The target is 2-hydroxymuconate tautomerase, an enzyme from Pseudomonadota bacteria. The site comprises its first strand, the adjoining helix and nearby loops, and the binder is a 90-residue miniprotein. All structures and binding changes here are computational predictions, not experimental observations.

Target sequence: MPFIECHIATGLSVARKQQLIRDVIDVTNKSIGSDPKIINVLLVEHAEANMSISGRIHGEAASTERTPAVS

Starting binder: HVELLDYERRPPDPEGGPVIKAVFLKGNKLLWIAVYPEEDPEVEGYEILVLEMDRKTMKAYLEPEPIRVKTLDEAEEKVKELLEEWEASQ

Co-folded model of the target and the binder:
């Protein structure tokens, strides 16, 4: 009994999330042959603040230390 | 080696399904790209959703950054670009 854990950002509409679930079920059926009626899908929503994409931190200002001008 | 598992291009349908759906497979990794019309009927264009799934772990990840294009032909070209980028990253 497949159980697909799908990680997404917050902000998708209810309709888009419903369509995503339908599509994940369909893709799972076509790729592994499981009966759609036994495929389970869980959408896990994450705030962008909880993500790093390509090594970047959402909302982070450049916190690089300035070179001190001390002689 | 990347295999095409499914590819579909359809006219807009009343139920709001994708107008392009493309599914590619390499080993246990699956790339799914779906193109939808913008939800607001007054906005021209299409949104492209990109999902990667690992069939061994049964985990999937939707790219959080939206991709928007104005025309269906642009959407199809973007799908090809995304596949090429995914292939290169494998």
């Amino acid at each position: 009994m497949p159980f697909i854990e799908c990680h997404i950002a917050t902000g998708l509409s209810v309709a888009r999330k419903q369509q995503l679930i339908r599509d994940v079920i369909d893709v799972t059926n076509k790729s592994i042959g499981s009966d759609p009626k036994i495929i389970n899908v869980l959408l896990v929503e994450h705030a962008e603040a909880n993500m790093s994409i390509s090594g970047r931190i959402h909302g982070e200002a450049a916190s690089t230390e300035r070179t001190p001008a001390v002689s | 080696h990347v295999e095409l598992l499914d590819y579909e291009r359809r006219p807009p349908d009343p139920e709001g399904g994708p107008v392009i759906k493309a599914v590619f497979l390499k080993g246990n990794k699956l790339l799914w790209i779906a193109v939808y019309p913008e939800e607001d009927p007054e906005v021209e264009g299409y949104e492209i959703l990109v999902l990667e799934m690992d069939r061994k772990t049964m985990k999937a990840y939707l790219e959080p950054e939206p991709i928007r294009v104005k025309t269906l032909d642009e959407a199809e070209e973007k799908v090809k670009e995304l596949l090429e980028e995914w292939e290169a990253s494998q």

Substitutions are always in the binder. Each step is compared with the parent sequence, the best design so far, and its substitutions carry forward only where stated.

## Step 1

Q: What does Glu39Trp + Ala60Asn + Tyr61Arg do?

A: It is predicted to be very damaging, leaving no reliable bound structure. In the parent, the binder's loop residue Glu39 hydrogen-bonds to target Ser13 and lies against Arg16. Binder Ala60 and Tyr61 sit in the fifth strand, which pairs with the target's first, and touch target Cys6 and His7 respectively. Disturbing either region could explain the loss.

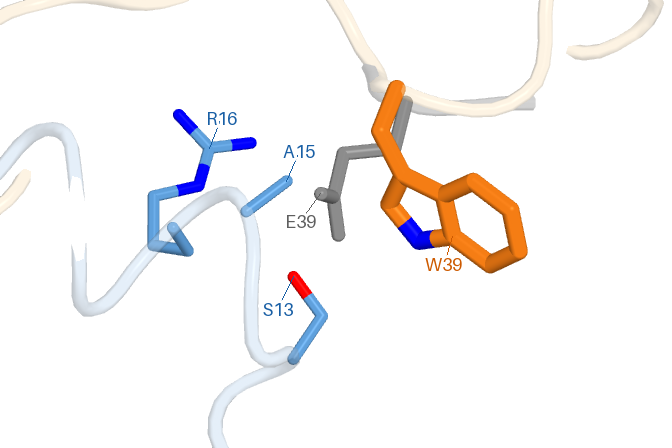
Glu39Trp, laid onto the parent's pose, near target Ser13, Ala15 and Arg16, with the old side chain gray, the new one orange and target residues blue. Only one of the repeated predictions is pictured each time, with dashes for its possible hydrogen bonds; only those that persist from model to model count as bonds in the text.

## Step 2

Q: How does Tyr36Asn + Ala60Asn + Leu62Ala fare?

A: The prediction is severely damaging, with no dependable pose. Binder Tyr36, in the third strand, had hydrogen-bonded to target Asp23, and Leu62 had rested against target Ile8. Shorter side chains may not reach these partners, while asparagine may crowd position 60.

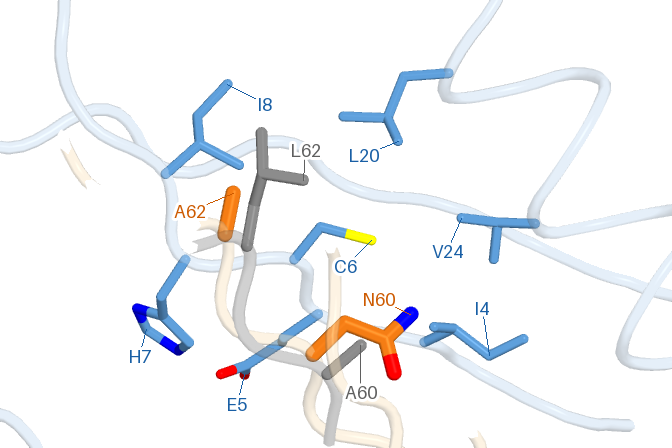
Ala60Asn and Leu62Ala with target Ile4 to Ile8, Leu20 and Val24.

## Step 3

Q: What follows from Trp32Ala + Glu52Thr?

A: The pair is predicted to be highly advantageous and becomes the parent sequence. Trp32, in the binder's third strand, covered target Leu20, Asp23 and Val27, whereas alanine only grazes Val27. Position 52 has no lasting target contact either way. Removing the bulky ring may let the helix settle better against the binder, though neither substitution is tested alone.

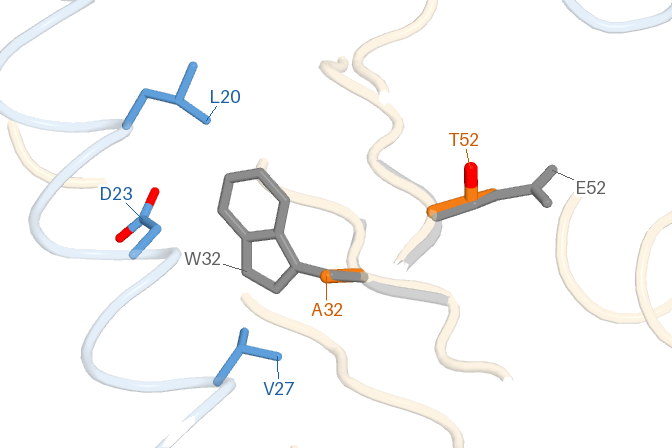
Trp32Ala and Glu52Thr with target Leu20, Asp23 and Val27.

## Step 4

Q: What is the effect of Pro18Ser + Met53Asp + Glu65Tyr?

A: This set is predicted to be strongly damaging. In the binder's loops, Ser18 loses proline's contact with target Gln19, while Tyr65 reaches target Arg56. Asp53, in the fourth strand, gives up methionine's light contacts, including target Ile4 and Val27. A charge facing that nonpolar patch is a plausible cost.

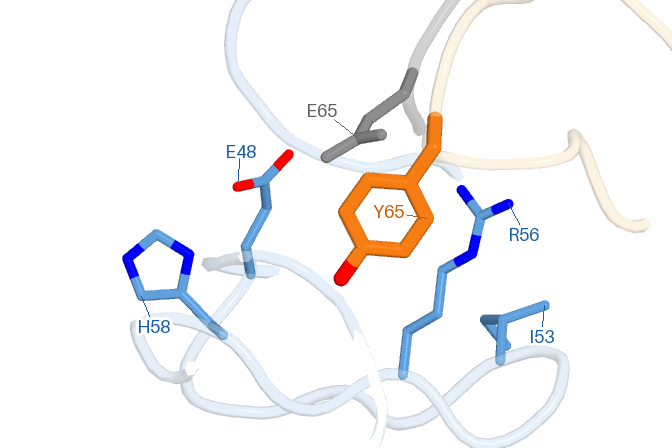
Glu65Tyr with target Glu48, Ile53, Arg56 and His58.

## Step 5

Q: How does Pro18Ala + Met58Gln + Pro64Asp compare?

A: It is predicted to be tolerated, with little net change. Binder Gln58 keeps methionine's contacts with target Pro2 and Ile4 and adds a hydrogen bond to the Phe3 backbone. Binder Asp64 still touches target Ile53. Ala18 loses target Gln19, suggesting that this contact is dispensable.

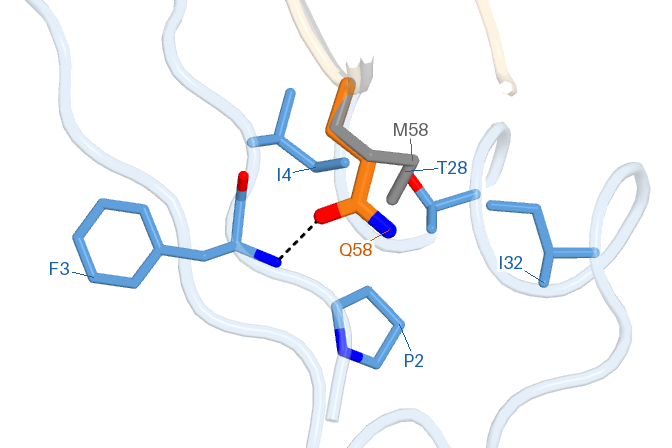
Met58Gln with target Pro2, Phe3, Ile4, Thr28 and Ile32.

## Step 6

Q: What happens with Lys26Gly + Leu30Val?

A: Predicted binding stays about level, so the pair is tolerated. Binder position 26 makes no stable target contact before or after. In the third strand, Leu30 lay against target Ser31, and the shorter valine just brushes Val27 and Ser31.

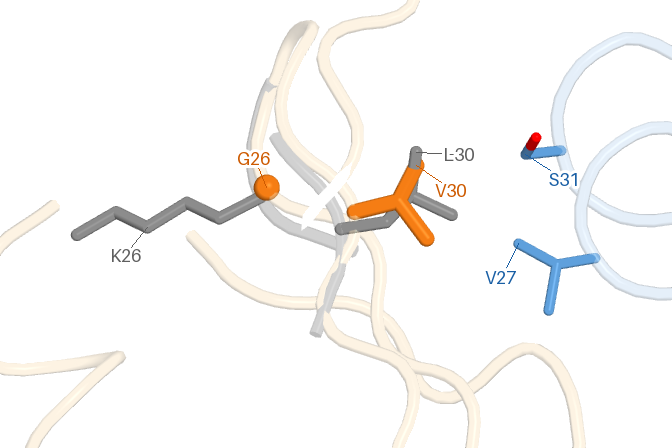
Leu30Val and Lys26Gly with target Val27 and Ser31.

## Step 7

Q: What comes of Leu30Val + Leu49Phe + Lys59Ile?

A: The combination is predicted to be advantageous and becomes the parent sequence. Phe49, in the binder's fourth strand, keeps leucine's contact with target Arg16 and also reaches Leu12. Ile59 gives up lysine's salt bridge to target Glu5, but its branched shape suits a strand. Val30 appeared in the neutral step 6, so the gain more likely comes from position 49 or 59.

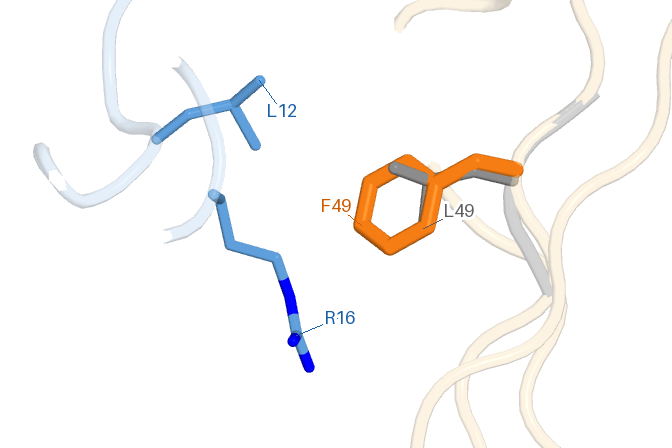
Leu49Phe with target Leu12 and Arg16.

## Step 8

Q: Where does Phe49Tyr + Glu63Tyr lead?

A: Both together are predicted to be tolerated, without a clear gain. Binder Tyr49 meets target Leu12 and Arg16 just as phenylalanine does. In the loop, Tyr63 loses glutamate's salt bridge to target Arg56, which therefore seems inessential.

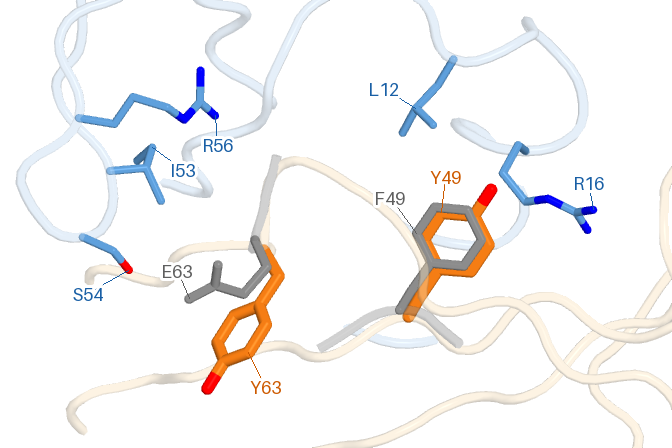
Phe49Tyr and Glu63Tyr with target Leu12, Arg16, Ile53, Ser54 and Arg56.

## Step 9

Q: What does Tyr36Arg + Glu47Asp + Arg55Met + Glu63Arg do?

A: Predicted to be advantageous, this set becomes the parent sequence. Binder Arg36 turns tyrosine's hydrogen bond with target Asp23 into a salt bridge, although it lies near the like-charged target Arg16. Binder Asp47 keeps the salt bridge to Arg16, while Arg63 loses the one to target Arg56.

In a binder loop, Met55 drops arginine's hydrogen bond to the target Ser31 backbone but still lies against Ser31 and Ile32. Binder Leu51 and Met53 now pack against target Val24 and Val27 respectively, so a closer nonpolar fit may contribute.

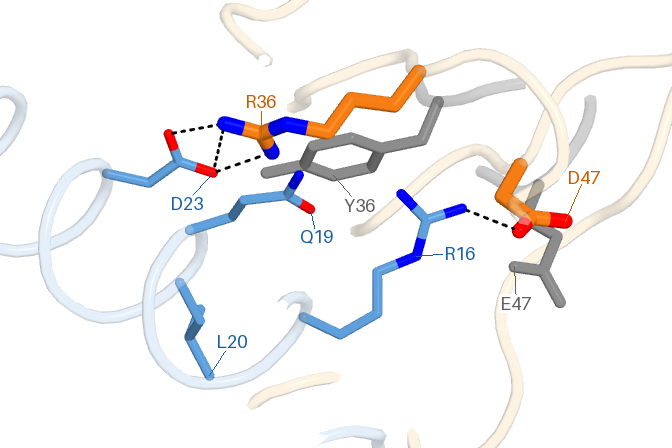
Tyr36Arg and Glu47Asp with target Arg16, Gln19, Leu20 and Asp23.

## Step 10

Q: How does Lys21Glu + Glu38Phe + Ile59Val + Leu62Met fare?

A: It is predicted to be damaging. In the binder's second strand, Glu21 swaps lysine's salt bridge with target Asp26 for one with Lys30, and now lies near the like-charged Asp26. Binder Phe38 and Val59 keep only faint contacts, and Met62 adds target Leu12. The contacts offer no clear explanation.

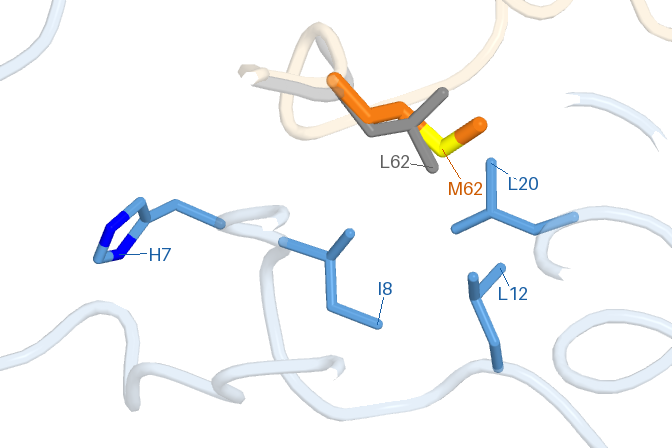
Leu62Met with target His7, Ile8, Leu12 and Leu20.

## Step 11

Q: What is the result of Arg36Tyr + Met55Arg?

A: Restoring these starting residues is predicted to be very damaging. Their old hydrogen bonds return, but the salt bridge to target Asp23 disappears, as does the packing of binder Leu51 and Met53 against the helix. Arg36, Met55 or both therefore seem central to the gain in step 9.

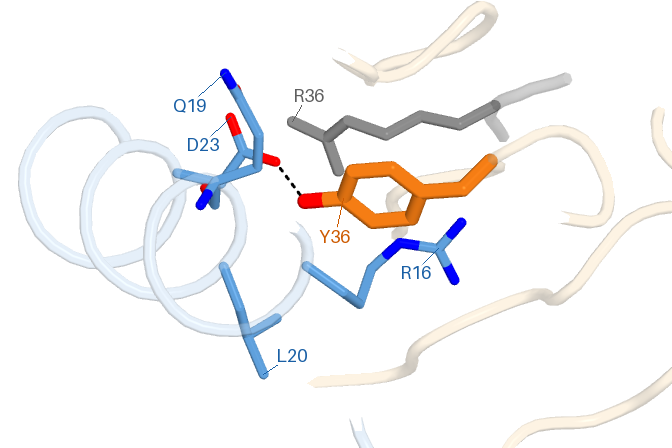
Arg36Tyr with target Arg16, Gln19, Leu20 and Asp23.

## Step 12

Q: What happens with Asp6Tyr + Met53Phe + Ala60Met?

A: No credible complex emerges, and the change is predicted to be severely damaging. Tyrosine cannot make the salt bridge from binder Asp6, in the first strand, to target Lys30. Binder Met53 had fitted against target Ile4 and Val27, and Ala60 against Cys6, where bulkier replacements may lack room.

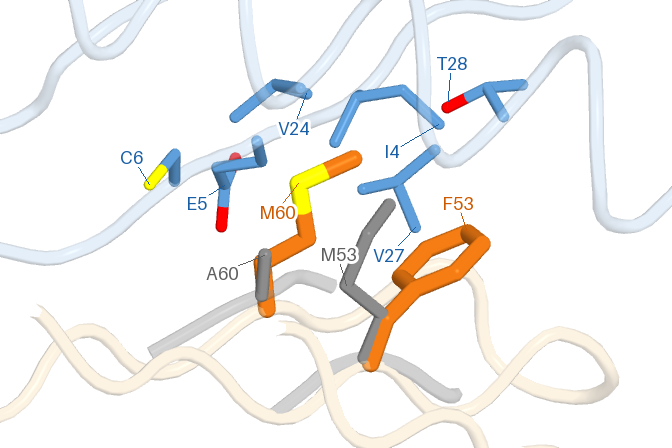
Ala60Met and Met53Phe, laid onto the parent's pose, with target Ile4, Glu5, Cys6, Val24, Val27 and Thr28.

## Step 13

Q: How does Met58Phe + Leu62Thr compare?

A: The pair is predicted to be damaging, although the strand pairing survives. Binder Phe58 adds a contact with target Ile32, and Thr62 still touches target Ile8 and Leu20. No lost contact explains the result, but the smaller, polar threonine may suit that nonpolar patch less well.

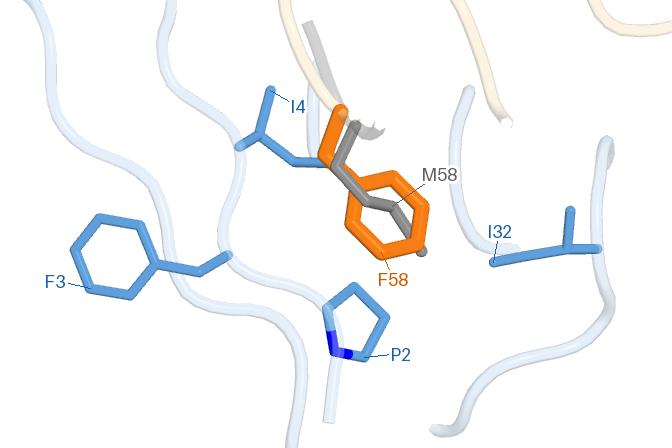
Met58Phe with target Pro2, Phe3, Ile4 and Ile32.

## Step 14

Q: What follows from Pro37Arg + Met53Tyr + Met58Lys?

A: The predicted effect is strongly damaging, and the binder's placement becomes uncertain. The backbone of binder Pro37 had hydrogen-bonded to target Arg16, which an arginine could repel. The two methionines had shared target Ile4, a surface that may suit neither a rigid ring at 53 nor a charge at 58.

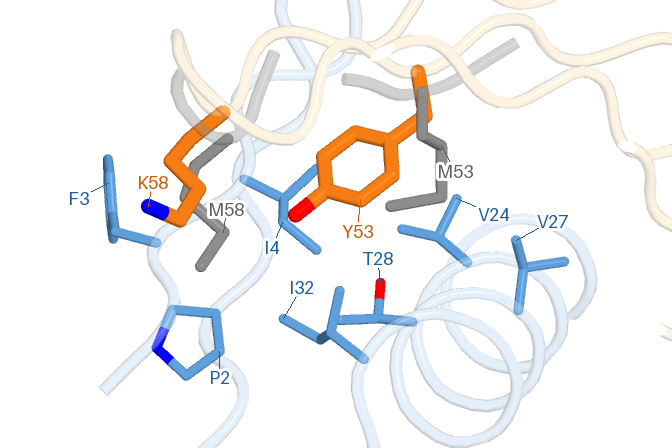
Met58Lys and Met53Tyr with target Pro2 to Ile4, Val24, Val27, Thr28 and Ile32.

## Step 15

Q: What does Asp6His + Arg36Asn + Tyr61Gly + Leu62Phe do?

A: It is predicted to be highly damaging, with no trustworthy pose. The residues that formed salt bridges with target Lys30 and Asp23 are both replaced. Glycine removes the ring that met target His7 and may loosen the binder's strand, while phenylalanine may crowd target Ile8 and Leu20.

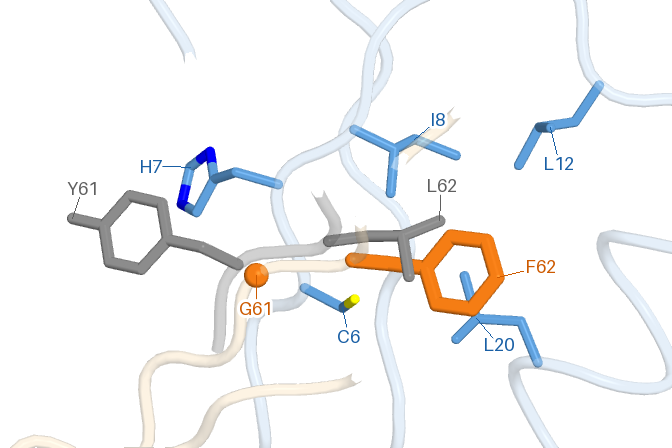
Leu62Phe and Tyr61Gly with target Cys6, His7, Ile8, Leu12 and Leu20.

## Step 16

Q: What comes of Glu39Lys + Leu62Ile + Glu65Lys?

A: This set is predicted to be very damaging and yields no convincing complex. Binder Glu39 had formed a salt bridge with target Arg16, so lysine could turn attraction into repulsion. Isoleucine alters the shape facing target Ile8. Any benefit of Lys65 near target Glu48 evidently fails to compensate.

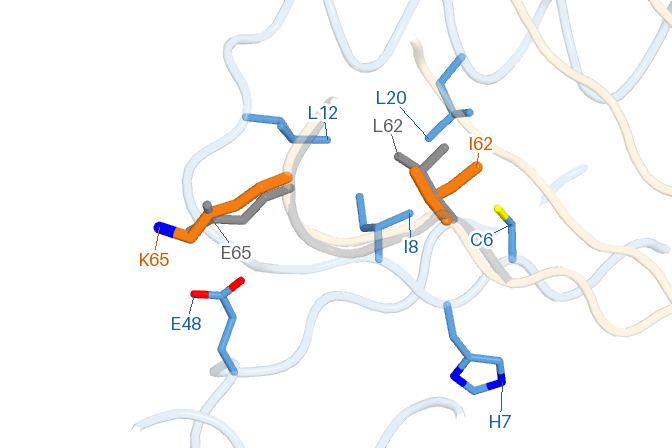
Leu62Ile and Glu65Lys with target Cys6, His7, Ile8, Leu12, Leu20 and Glu48.

## Step 17

Q: What is the effect of Asp6Asn + Glu38Ala + Glu39Arg?

A: Removing these acids is predicted to be severely damaging. Binder Asn6 still touches target Lys30, but without a salt bridge, and Ala38 loses a faint contact with target Arg16. Arg39 merely skims Arg16 and loses the hydrogen bond to target Ser13. Binder Pro37 and Asp47 also release Arg16, suggesting that these interactions support one another.

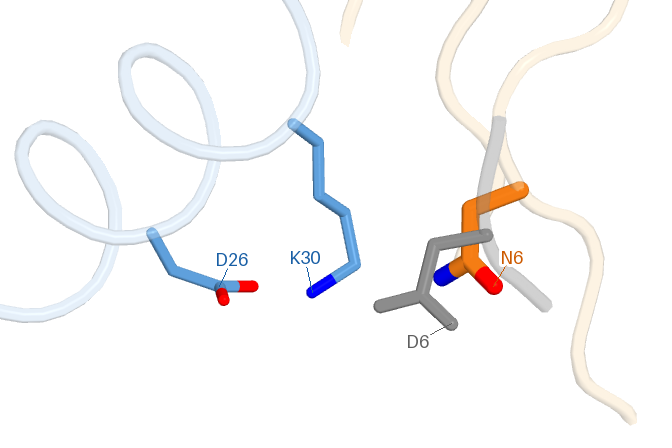
Asp6Asn with target Asp26 and Lys30.

## Step 18

Q: How does Val30Leu + Ile59Pro fare?

A: The prediction is strongly damaging, with no reliable pose. Both original residues touched the target only lightly, and Leu30 was compatible with earlier parents. Proline is the likelier cause: it lacks a backbone NH and could distort the binder's strand between positions 58 and 60, which both pair with the target.

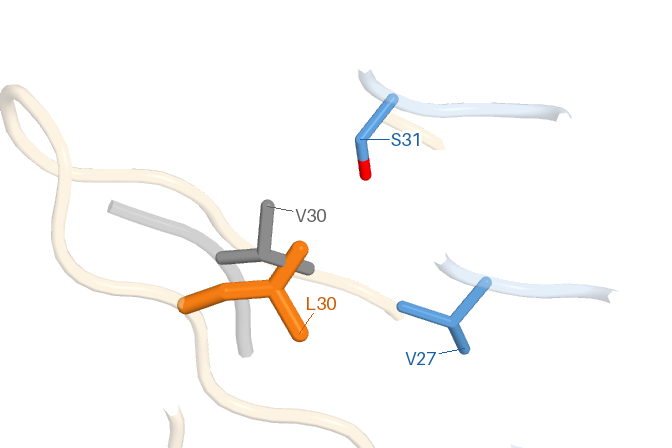
Val30Leu with target Val27 and Ser31.

## The resulting design

The best design comes from step 9 and carries the substitutions of steps 3, 7 and 9. It has a confidently modelled interface and is predicted to bind far better than the starting binder.

Final binder: HVELLDYERRPPDPEGGPVIKAVFLKGNKVLAIAVRPEEDPEVEGYDIFVLTMDMKTMIAYLRPEPIRVKTLDEAEEKVKELLEEWEASQ

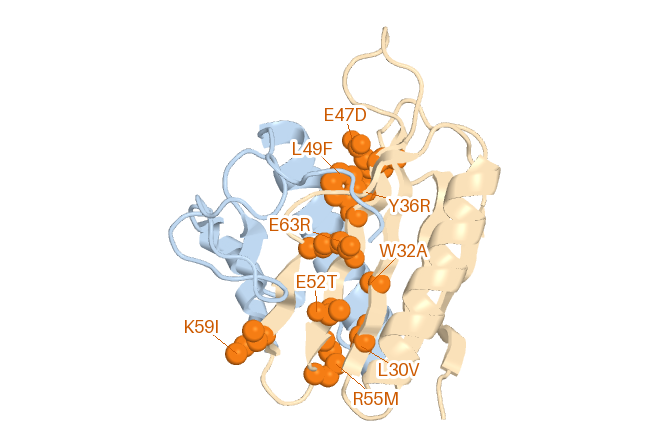
The final complex, with the target pale blue, the binder pale orange and side chains that differ from the start as orange spheres.

## What this target wants

These preferences are inferred from grouped substitutions. The predictions favor an unbroken binder strand whose positions 58, 60 and 62 pair with the backbone of target Glu5 and His7. They favor methionine or glutamine at 58, a small alanine at 60, tyrosine at 61 and leucine at 62.

Against the target helix, they favor nonpolar binder side chains of modest bulk: Val23, Ala32, Leu51, Met53 and Met55. Around target Arg16, they favor acids at binder positions 39 and 47 and an aromatic ring at 49. Binder Arg36, Lys21 and Asp6 complement target Asp23, Asp26 and Lys30 respectively.

The predictions argue against tryptophan at binder position 32, an acid or ring at 53, larger residues at 60, proline at 59 and positive charge at 39.